Client: The target is an IrrE N-terminal-like domain-containing protein from Pseudomonadaceae.

Target sequence: MTTPNEANHYDMRGHRVPAMSPSEIDFIAGRICKIFKLSRQSFSVQKIGTFINDLEENGIFIDCIDNDEWMMEDIARAMVDPQKGFIYMPEWMYEKLNRSDPEAVRIFLHELGHIFLCHRAMLHFSDTKGVLEEDSEWQADEFADSIIRKLKLRAPGAQLELKYF

Starting minibinder: MEDRKEKIKELFEDLYDDEEDESYDLLRELLILLKKANGEEFTEEIIEELFEIAEEIYEVNGNEQLYKLIRIILKIFE

Backbone model:
Amino acid sequence: MTTPNEANHYDMRGHRVPAMSPSEIDFIAGRICKIFKLSRQSFSVQKIGTFINDLEENGIFIDCIDNDEWMMEDIARAMVDPQKGFIYMPEWMYEKLNRSDPEAVRIFLHELGHIFLCHRAMLHFSDTKGVLEEDSEWQADEFADSIIRKLKLRAPGAQLELKYF
Amino acid sequence: MEDRKEKIKELFEDLYDDEEDESYDLLRELLILLKKANGEEFTEEIIEELFEIAEEIYEVNGNEQLYKLIRIILKIFE
Repeated sequence: MTTPNEANHYDMRGHRVPAMSPSEIDFIAGRICKIFKLSRQSFSVQKIGTFINDLEENGIFIDCIDNDEWMMEDIARAMVDPQKGFIYMPEWMYEKLNRSDPEAVRIFLHELGHIFLCHRAMLHFSDTKGVLEEDSEWQADEFADSIIRKLKLRAPGAQLELKYF
Repeated sequence: MEDRKEKIKELFEDLYDDEEDESYDLLRELLILLKKANGEEFTEEIIEELFEIAEEIYEVNGNEQLYKLIRIILKIFE
């Protein structure tokens, strides 16, 4: 049964959070770029380590998990604990990030979005139907895409999305 | 203007007394309030006052991660 209103009844990919518009997320992303003095070069092979160090000085850490200990390979390529400022990723993903792989960069920015947008699990907000702008996963995607657009980073292509393994 | 400034100060005071998990809920609400006040209701002076309050909270509870997150949120609107 399908109506025009059912096209607006969005099944949440993440947990439900207070809504944010694309322009509100774009503002926050732009401020983060200014705070960390980010440019396209910041994500180059030569400079990504400097950005990671700047994040550590601000309490945000990447915890690199051995490939054989990463039990989430079919489910997730990275995870975040926004309350503690930790981004978890397997060694192969971290290596791709350090090589400035466009998909690894986008995944990294997505996890940073959860931190800078102050996301956490809100079990009391579970709903099978909601609005796109209340979806924490959509907000983190929009945060990542806002930075990619602002800095003119290479966006992941369809071929890049198909084969990481 | 003073209503939103006062609400933000109340949120900081609540962080003074809250457990860690509730403090992250308050950070999310702080971000929402600062977003709504963006550029129209807060001066650099008010933001500087909020940085001072965040430092006082850190001196009481010692939670460095919370302090750093609060500082990043405040810098977004600085």

Consultant: All structures and binding effects discussed here are computed, not measured.

Client: The first mutant makes the binder changes L27F and I76L. What do the old residues touch?

Consultant: L27 grazes target C118, while I76 rests against target I28, R31 and I32 and hydrogen-bonds to R31 through its backbone. Predicted affinity is far lower, and no reliable complex emerges. The site may need isoleucine's branching, or the new ring may be too bulky.

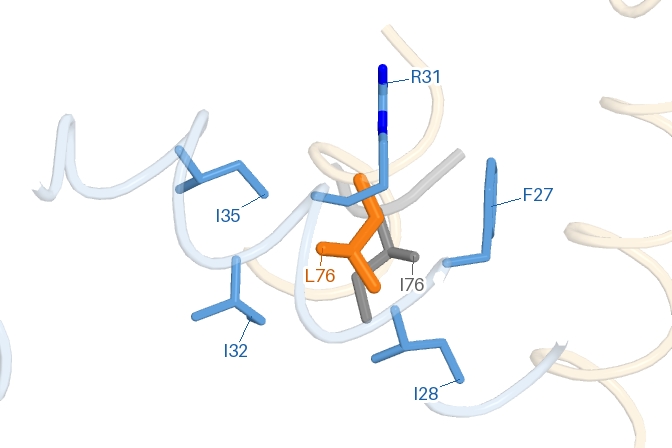
I76L near target I28, R31 and I32, with the old side chain gray, the new one orange and target residues blue. Dashes in these pictures mark polar contacts in a single prediction; only those that persist from model to model count as bonds in the text.

Client: What about L27V with R28Y? Binder R28 lies against target P18 and C118.

Consultant: Predicted affinity is about the same, so the starting design remains the parent, the best so far. V27 makes no lasting contact, and Y28 leans on target R120 instead. New contacts from binder K35 to target M20 and binder I73 to target F116 may offset the losses.

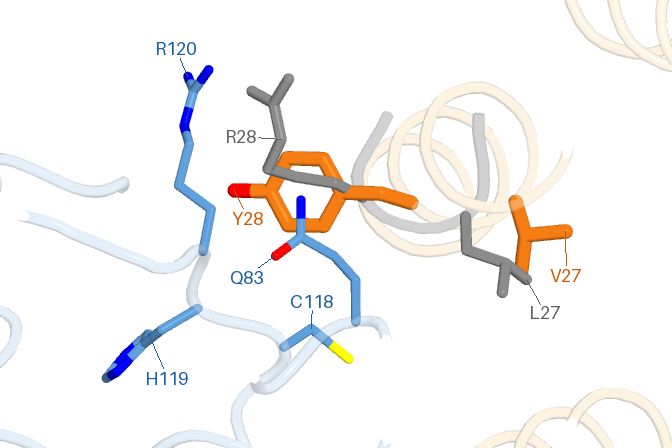
R28Y and L27V near target C118 and R120, with the old binder overlaid on the new pose.

Client: And R28K with F77Y? Binder F77 sits against target F27.

Consultant: This mutant is inferior by the score. K28 finds no stable partner, while Y77 moves to target I28 and C118 and hydrogen-bonds to the F116 backbone. The binder shifts, and its Y24, L31 and K35 lose contacts, perhaps outweighing the gains elsewhere.

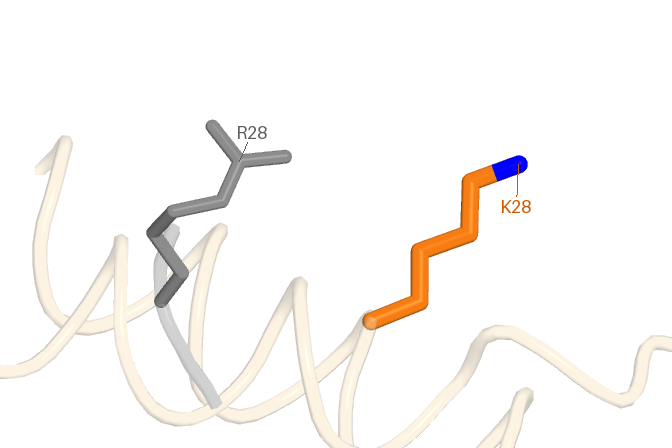
R28K, with the old binder overlaid on the new pose and no target residue near enough to draw.

Client: Next come D25E and I76T. Binder D25 forms a salt bridge with target R120, and I76 lies against target I28, R31 and I32.

Consultant: The pair is predicted to impair binding severely, with no trustworthy pose. Glutamate keeps the charge but alters its reach. Threonine is smaller and more polar than isoleucine, plausibly a poor match for that greasy patch.

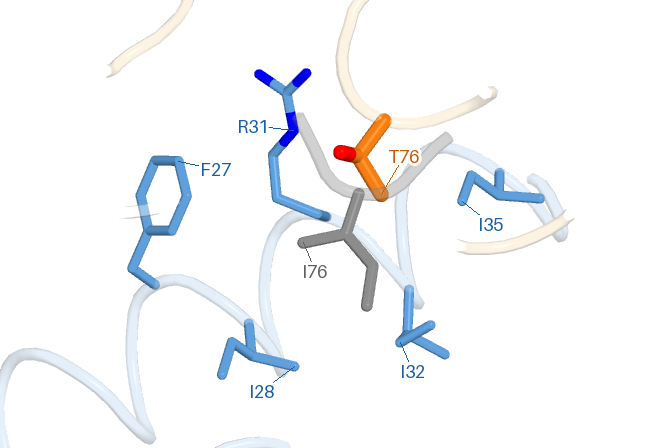
I76T near target I28, R31 and I32.

Client: How do Q65L and E78N fare? Binder Q65 hydrogen-bonds to the backbone of target G59 and K84, and the E78 backbone bonds to target R31.

Consultant: They are computed to be highly unfavorable, and the binder cannot be placed with confidence. Leucine cannot make glutamine's side-chain hydrogen bonds, a possible cause, though E78N also removes a charge.

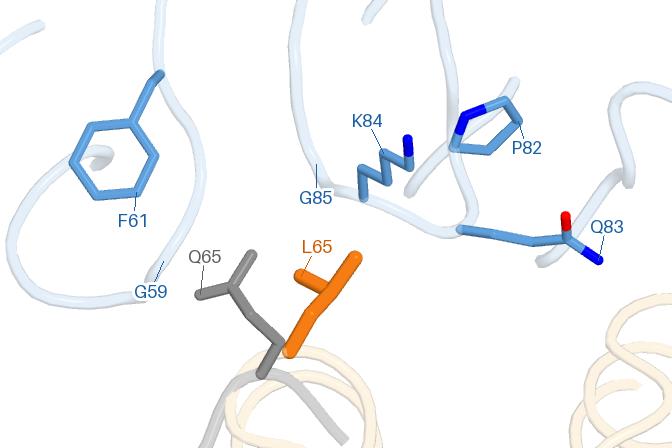
Q65L near target G59 and K84.

Client: Consider R28Q with L69F. Binder R28 contacts target P18 and C118, while L69 only brushes target P82 and I115.

Consultant: These changes are expected to enhance affinity greatly, and the mutant becomes the parent. Q28 keeps both contacts and adds a hydrogen bond to the target C118 backbone, while F69 settles against target I115. Binder K35 also reaches target M20, though Q65 loses its bond to target K84. The amide probably suits the exposed backbone and the ring fills spare room, but their contributions cannot be separated.

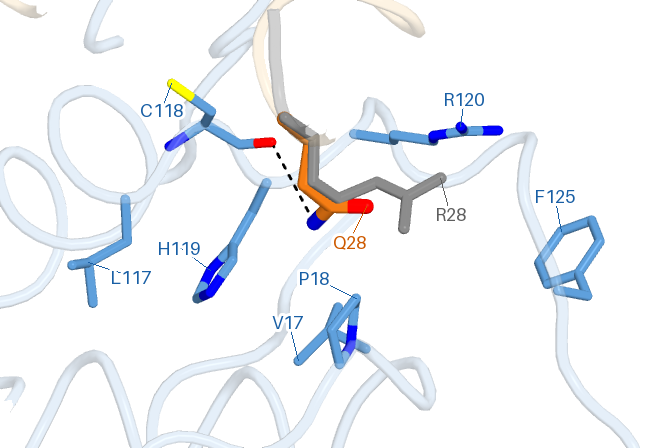
R28Q near target P18, C118 and R120.

Client: From that parent, what do F69L and K75N do? Binder F69 contacts target I115, while K75 touches target I35 and bonds to R31 through its backbone.

Consultant: Predicted affinity is much lower. N75 preserves both interactions, but L69 trades target I115 for I60, and binder K35 loses target M20. That points toward the missing ring without excluding a cost from K75N.

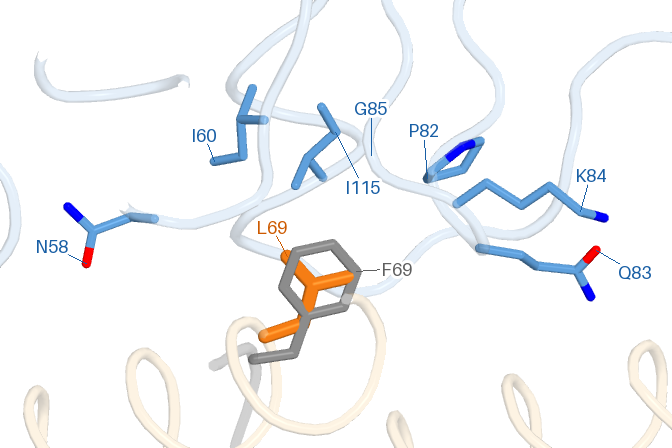
F69L near target I60 and I115.

Client: Then L27A with Q65T? Binder L27 skims target C118, and Q65 lies against target G59, bonding to its backbone.

Consultant: The mutant is far inferior by the score and has no dependable pose. Threonine may be too short to reach that backbone, and alanine could weaken the binder's own core.

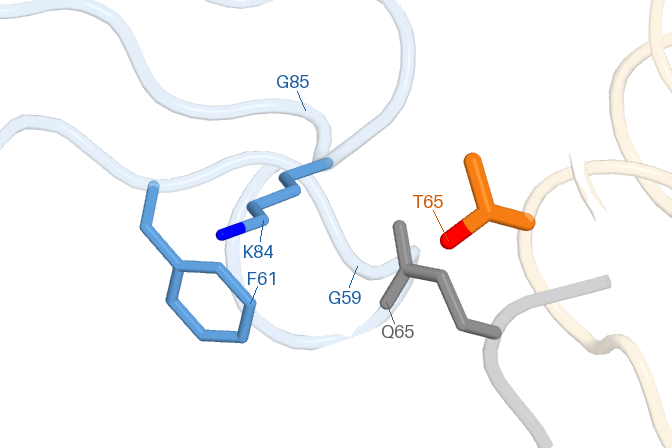
Q65T near target G59, F61 and K84.

Client: Take Q28M and Q65H. These binder glutamines hydrogen-bond to the backbone of target C118 and G59, respectively.

Consultant: Replacing them is expected to reduce affinity sharply. M28 still touches target C118 but loses the bond and target P18, while H65 moves to target F61. Binder N38 also leaves target F27. Losing both backbone anchors is a likely explanation.

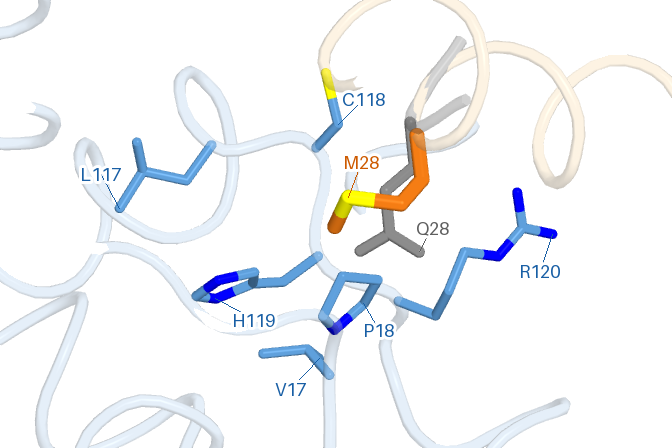
Q28M near target P18 and C118.

Client: What of L31V with F69L? Binder L31 nestles against target M20, L117 and C118, and F69 against target I115.

Consultant: The combination is computed to be very unfavorable. V31 retains only target C118, L69 scarcely reaches target I115, and binder Q65 loses its bond to target G59. Both smaller side chains seem to leave hydrophobic space unfilled.

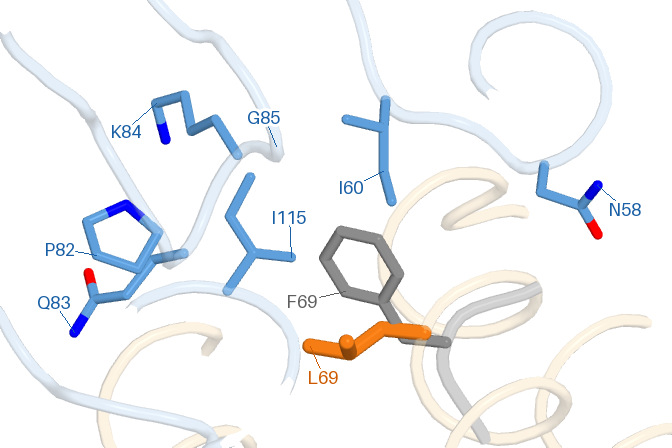
F69L near target I60, P82 and I115.

Client: Suppose L31W comes with D25A. Binder L31 meets target M20, L117 and C118, and D25 pairs with target R120.

Consultant: Predicted affinity is again far lower. A25 cannot form the salt bridge. W31 touches target I28 and C118 but loses M20 and L117, and binder Q28 leaves target P18. Together with the valine mutant, this suggests leucine's size fits, although neither change appears alone.

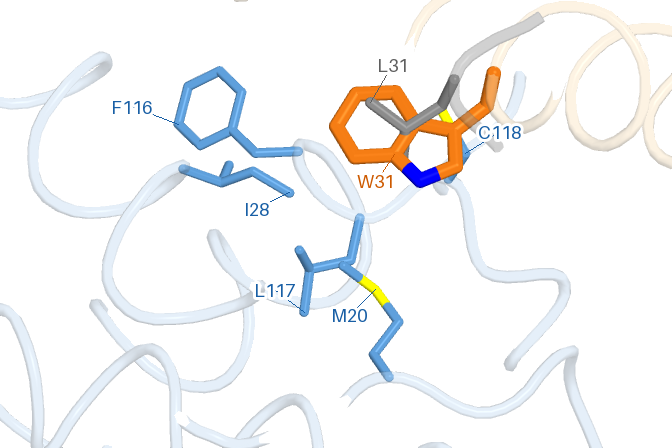
L31W near target M20, I28, L117 and C118.

Client: And K68R with F69L? Binder K68 touches target E57 and N58 and bonds to the E57 backbone, beside the F69 contact with target I115.

Consultant: They are predicted to impair binding badly, leaving no credible pose. Arginine keeps the charge but is bulkier. F69L is common to several poor mutants, which strengthens the suspicion that the ring matters.

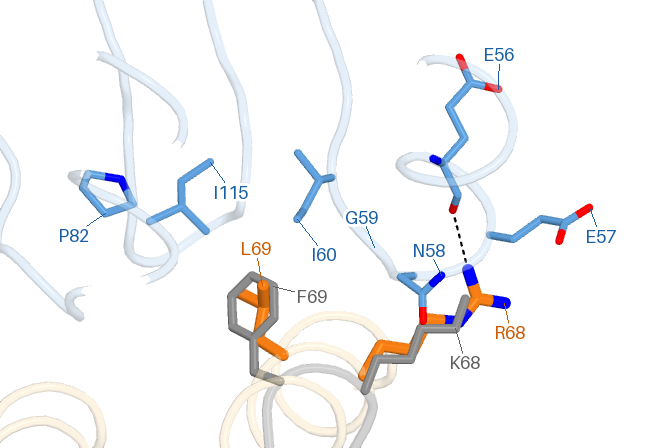
F69L and K68R near target E57, N58 and I115.

Client: How about D21Y and Y24N? Binder D21 hardly reaches target Q83, whereas Y24 rests on it and bonds to its backbone.

Consultant: Predicted affinity is lower. Y21 remains peripheral, and N24 still touches target Q83 but bonds to the target H119 backbone instead. Binder K35 loses target M20, while L31 gains target I28. The small amide may not replace tyrosine's broad surface.

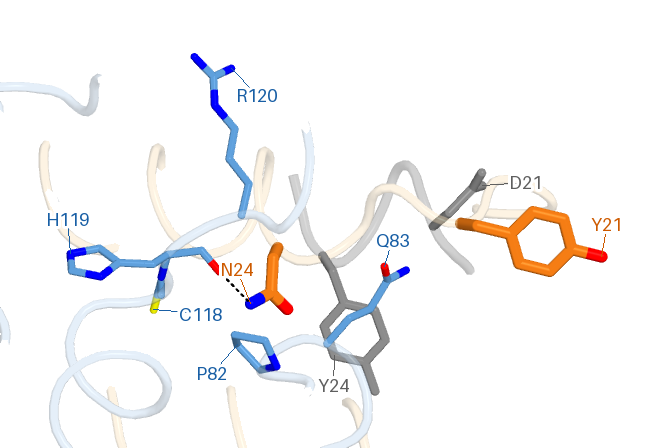
Y24N and D21Y near target Q83 and H119.

Client: Now Q65E with F69G, where the parent contacts target G59 and I115, respectively.

Consultant: This is expected to reduce affinity heavily, and the pose is uncertain. Glutamate cannot donate a hydrogen bond to a backbone carbonyl, while glycine removes the ring and tends to destabilize helices. Either could be responsible.

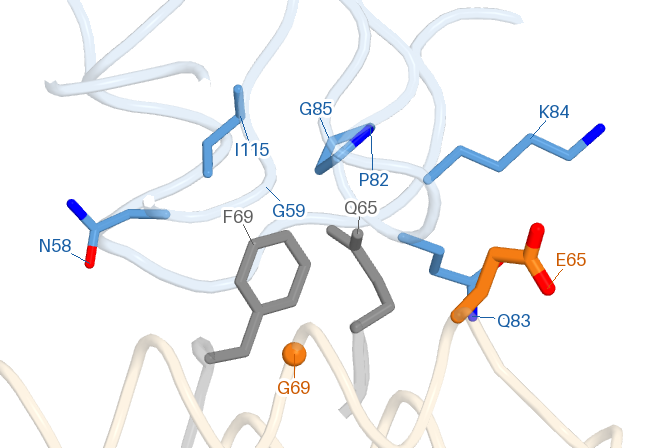
F69G and Q65E near target G59 and I115.

Client: What happens with K35V and N38E? Binder K35 forms a salt bridge with target E24, touches M20 and bonds to the A19 backbone. Binder N38 lies against target F27.

Consultant: Predicted affinity is essentially unchanged, so the parent stays. V35 contacts target M20, E24 and I28, and E38 keeps target F27. Binder K36 takes over the salt bridge, which may explain why K35 is dispensable.

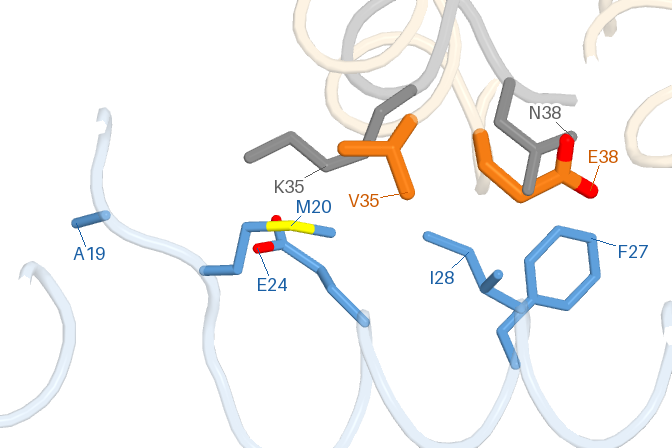
K35V and N38E near target M20, E24, F27 and I28.

Client: Then Y24R and D25L? Binder Y24 bonds to the target Q83 backbone, and D25 pairs with target R120.

Consultant: The result is computed to be strongly unfavorable, without a convincing pose. Removing an acid and adding a positive charge near target R120 could turn attraction into repulsion.

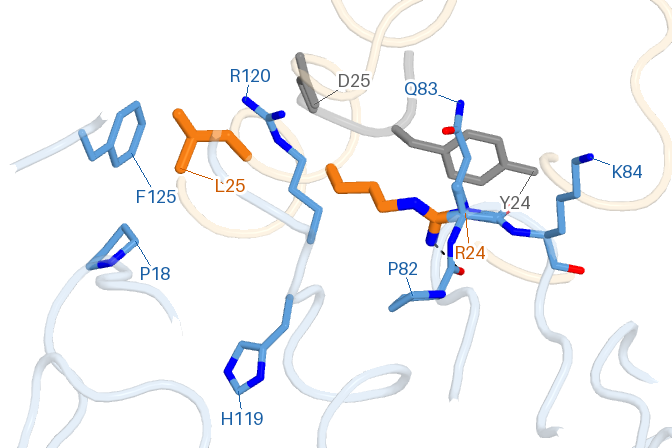
Y24R and D25L near target Q83 and R120.

Client: What about D25M with I73V? Binder D25 supplies the salt bridge to target R120, and I73 contacts target C118.

Consultant: By the score, this mutant is greatly inferior. M25 lies along target R120 but offers no countercharge, and the shorter V73 only grazes target C118. Both losses probably contribute.

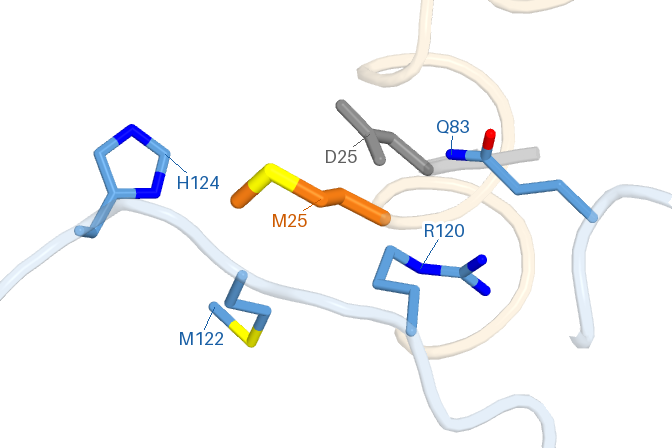
D25M near target R120.

Client: And K35L with I46Y? Binder K35 engages target A19, M20 and E24, while I46 has no regular target contact.

Consultant: The pair is predicted to improve binding and is carried forward. L35 rests against target M20, E24 and I28, while binder K36 supplies the salt bridge to target E24. Binder L31 gains target I28, and Q65 regains its bond to target K84. Leucine may cover this patch more fully than valine, which reaches the same residues without a net gain. However, the accompanying changes differ, and Y46, though it makes no steady target contact, could act through the binder's fold.

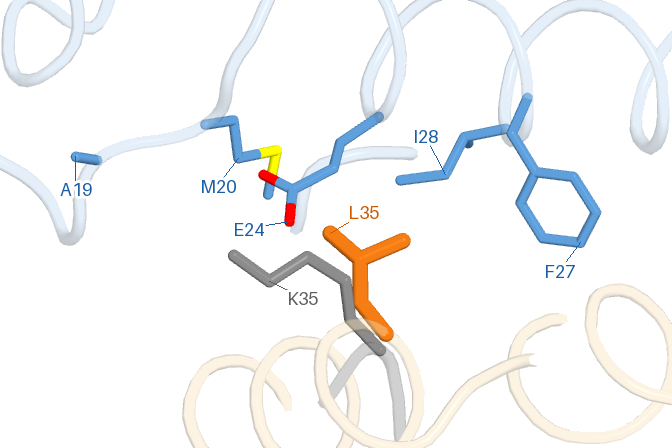
K35L near target M20, E24 and I28.

Client: Which design is best overall?

Consultant: That last mutant, carrying R28Q, K35L, I46Y and L69F. Its modelled interface is confident, and its predicted affinity is far higher than that of the starting design.

Final sequence: MEDRKEKIKELFEDLYDDEEDESYDLLQELLILLLKANGEEFTEEYIEELFEIAEEIYEVNGNEQLYKFIRIILKIFE

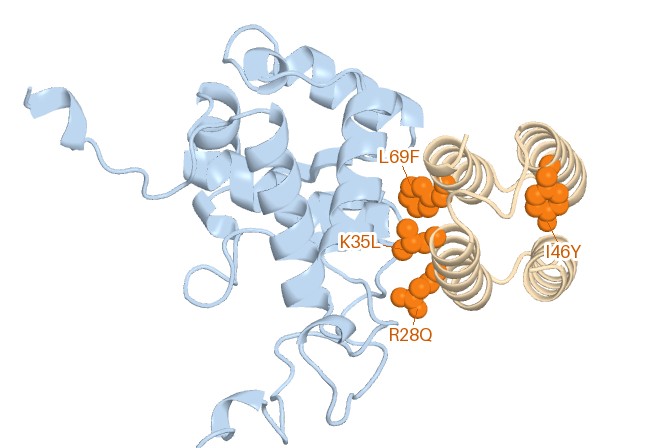
The final complex, with the target pale blue, the binder pale orange and side chains that differ from the start as orange spheres.

Client: What does this target want from a binder?

Consultant: The predictions favor a hydrophobic face built from the binder's second and fourth helices. Medium aliphatic side chains at binder L31, I32 and L35 cover target P18, M20, I28 and L117. Binder I72, I73 and I76 meet target F116, C118 and I32, respectively, and the rings of binder F69 and F77 lie against target I115 and F27.

Around that face, they favor glutamines at binder 28 and 65 to bond with the target backbone at C118, G59 and K84. They also favor binder Y24 against target Q83, the acid D25 opposite target R120, and the lysines K36 and K68 near target E24 and E57.

The predictions argue against shrinking binder 69 or 73, resizing 31, replacing I76 or Q65, or altering D25. Binder 35 and 38 appear more tolerant. Because every mutant combines two changes, these preferences for individual positions remain inferences.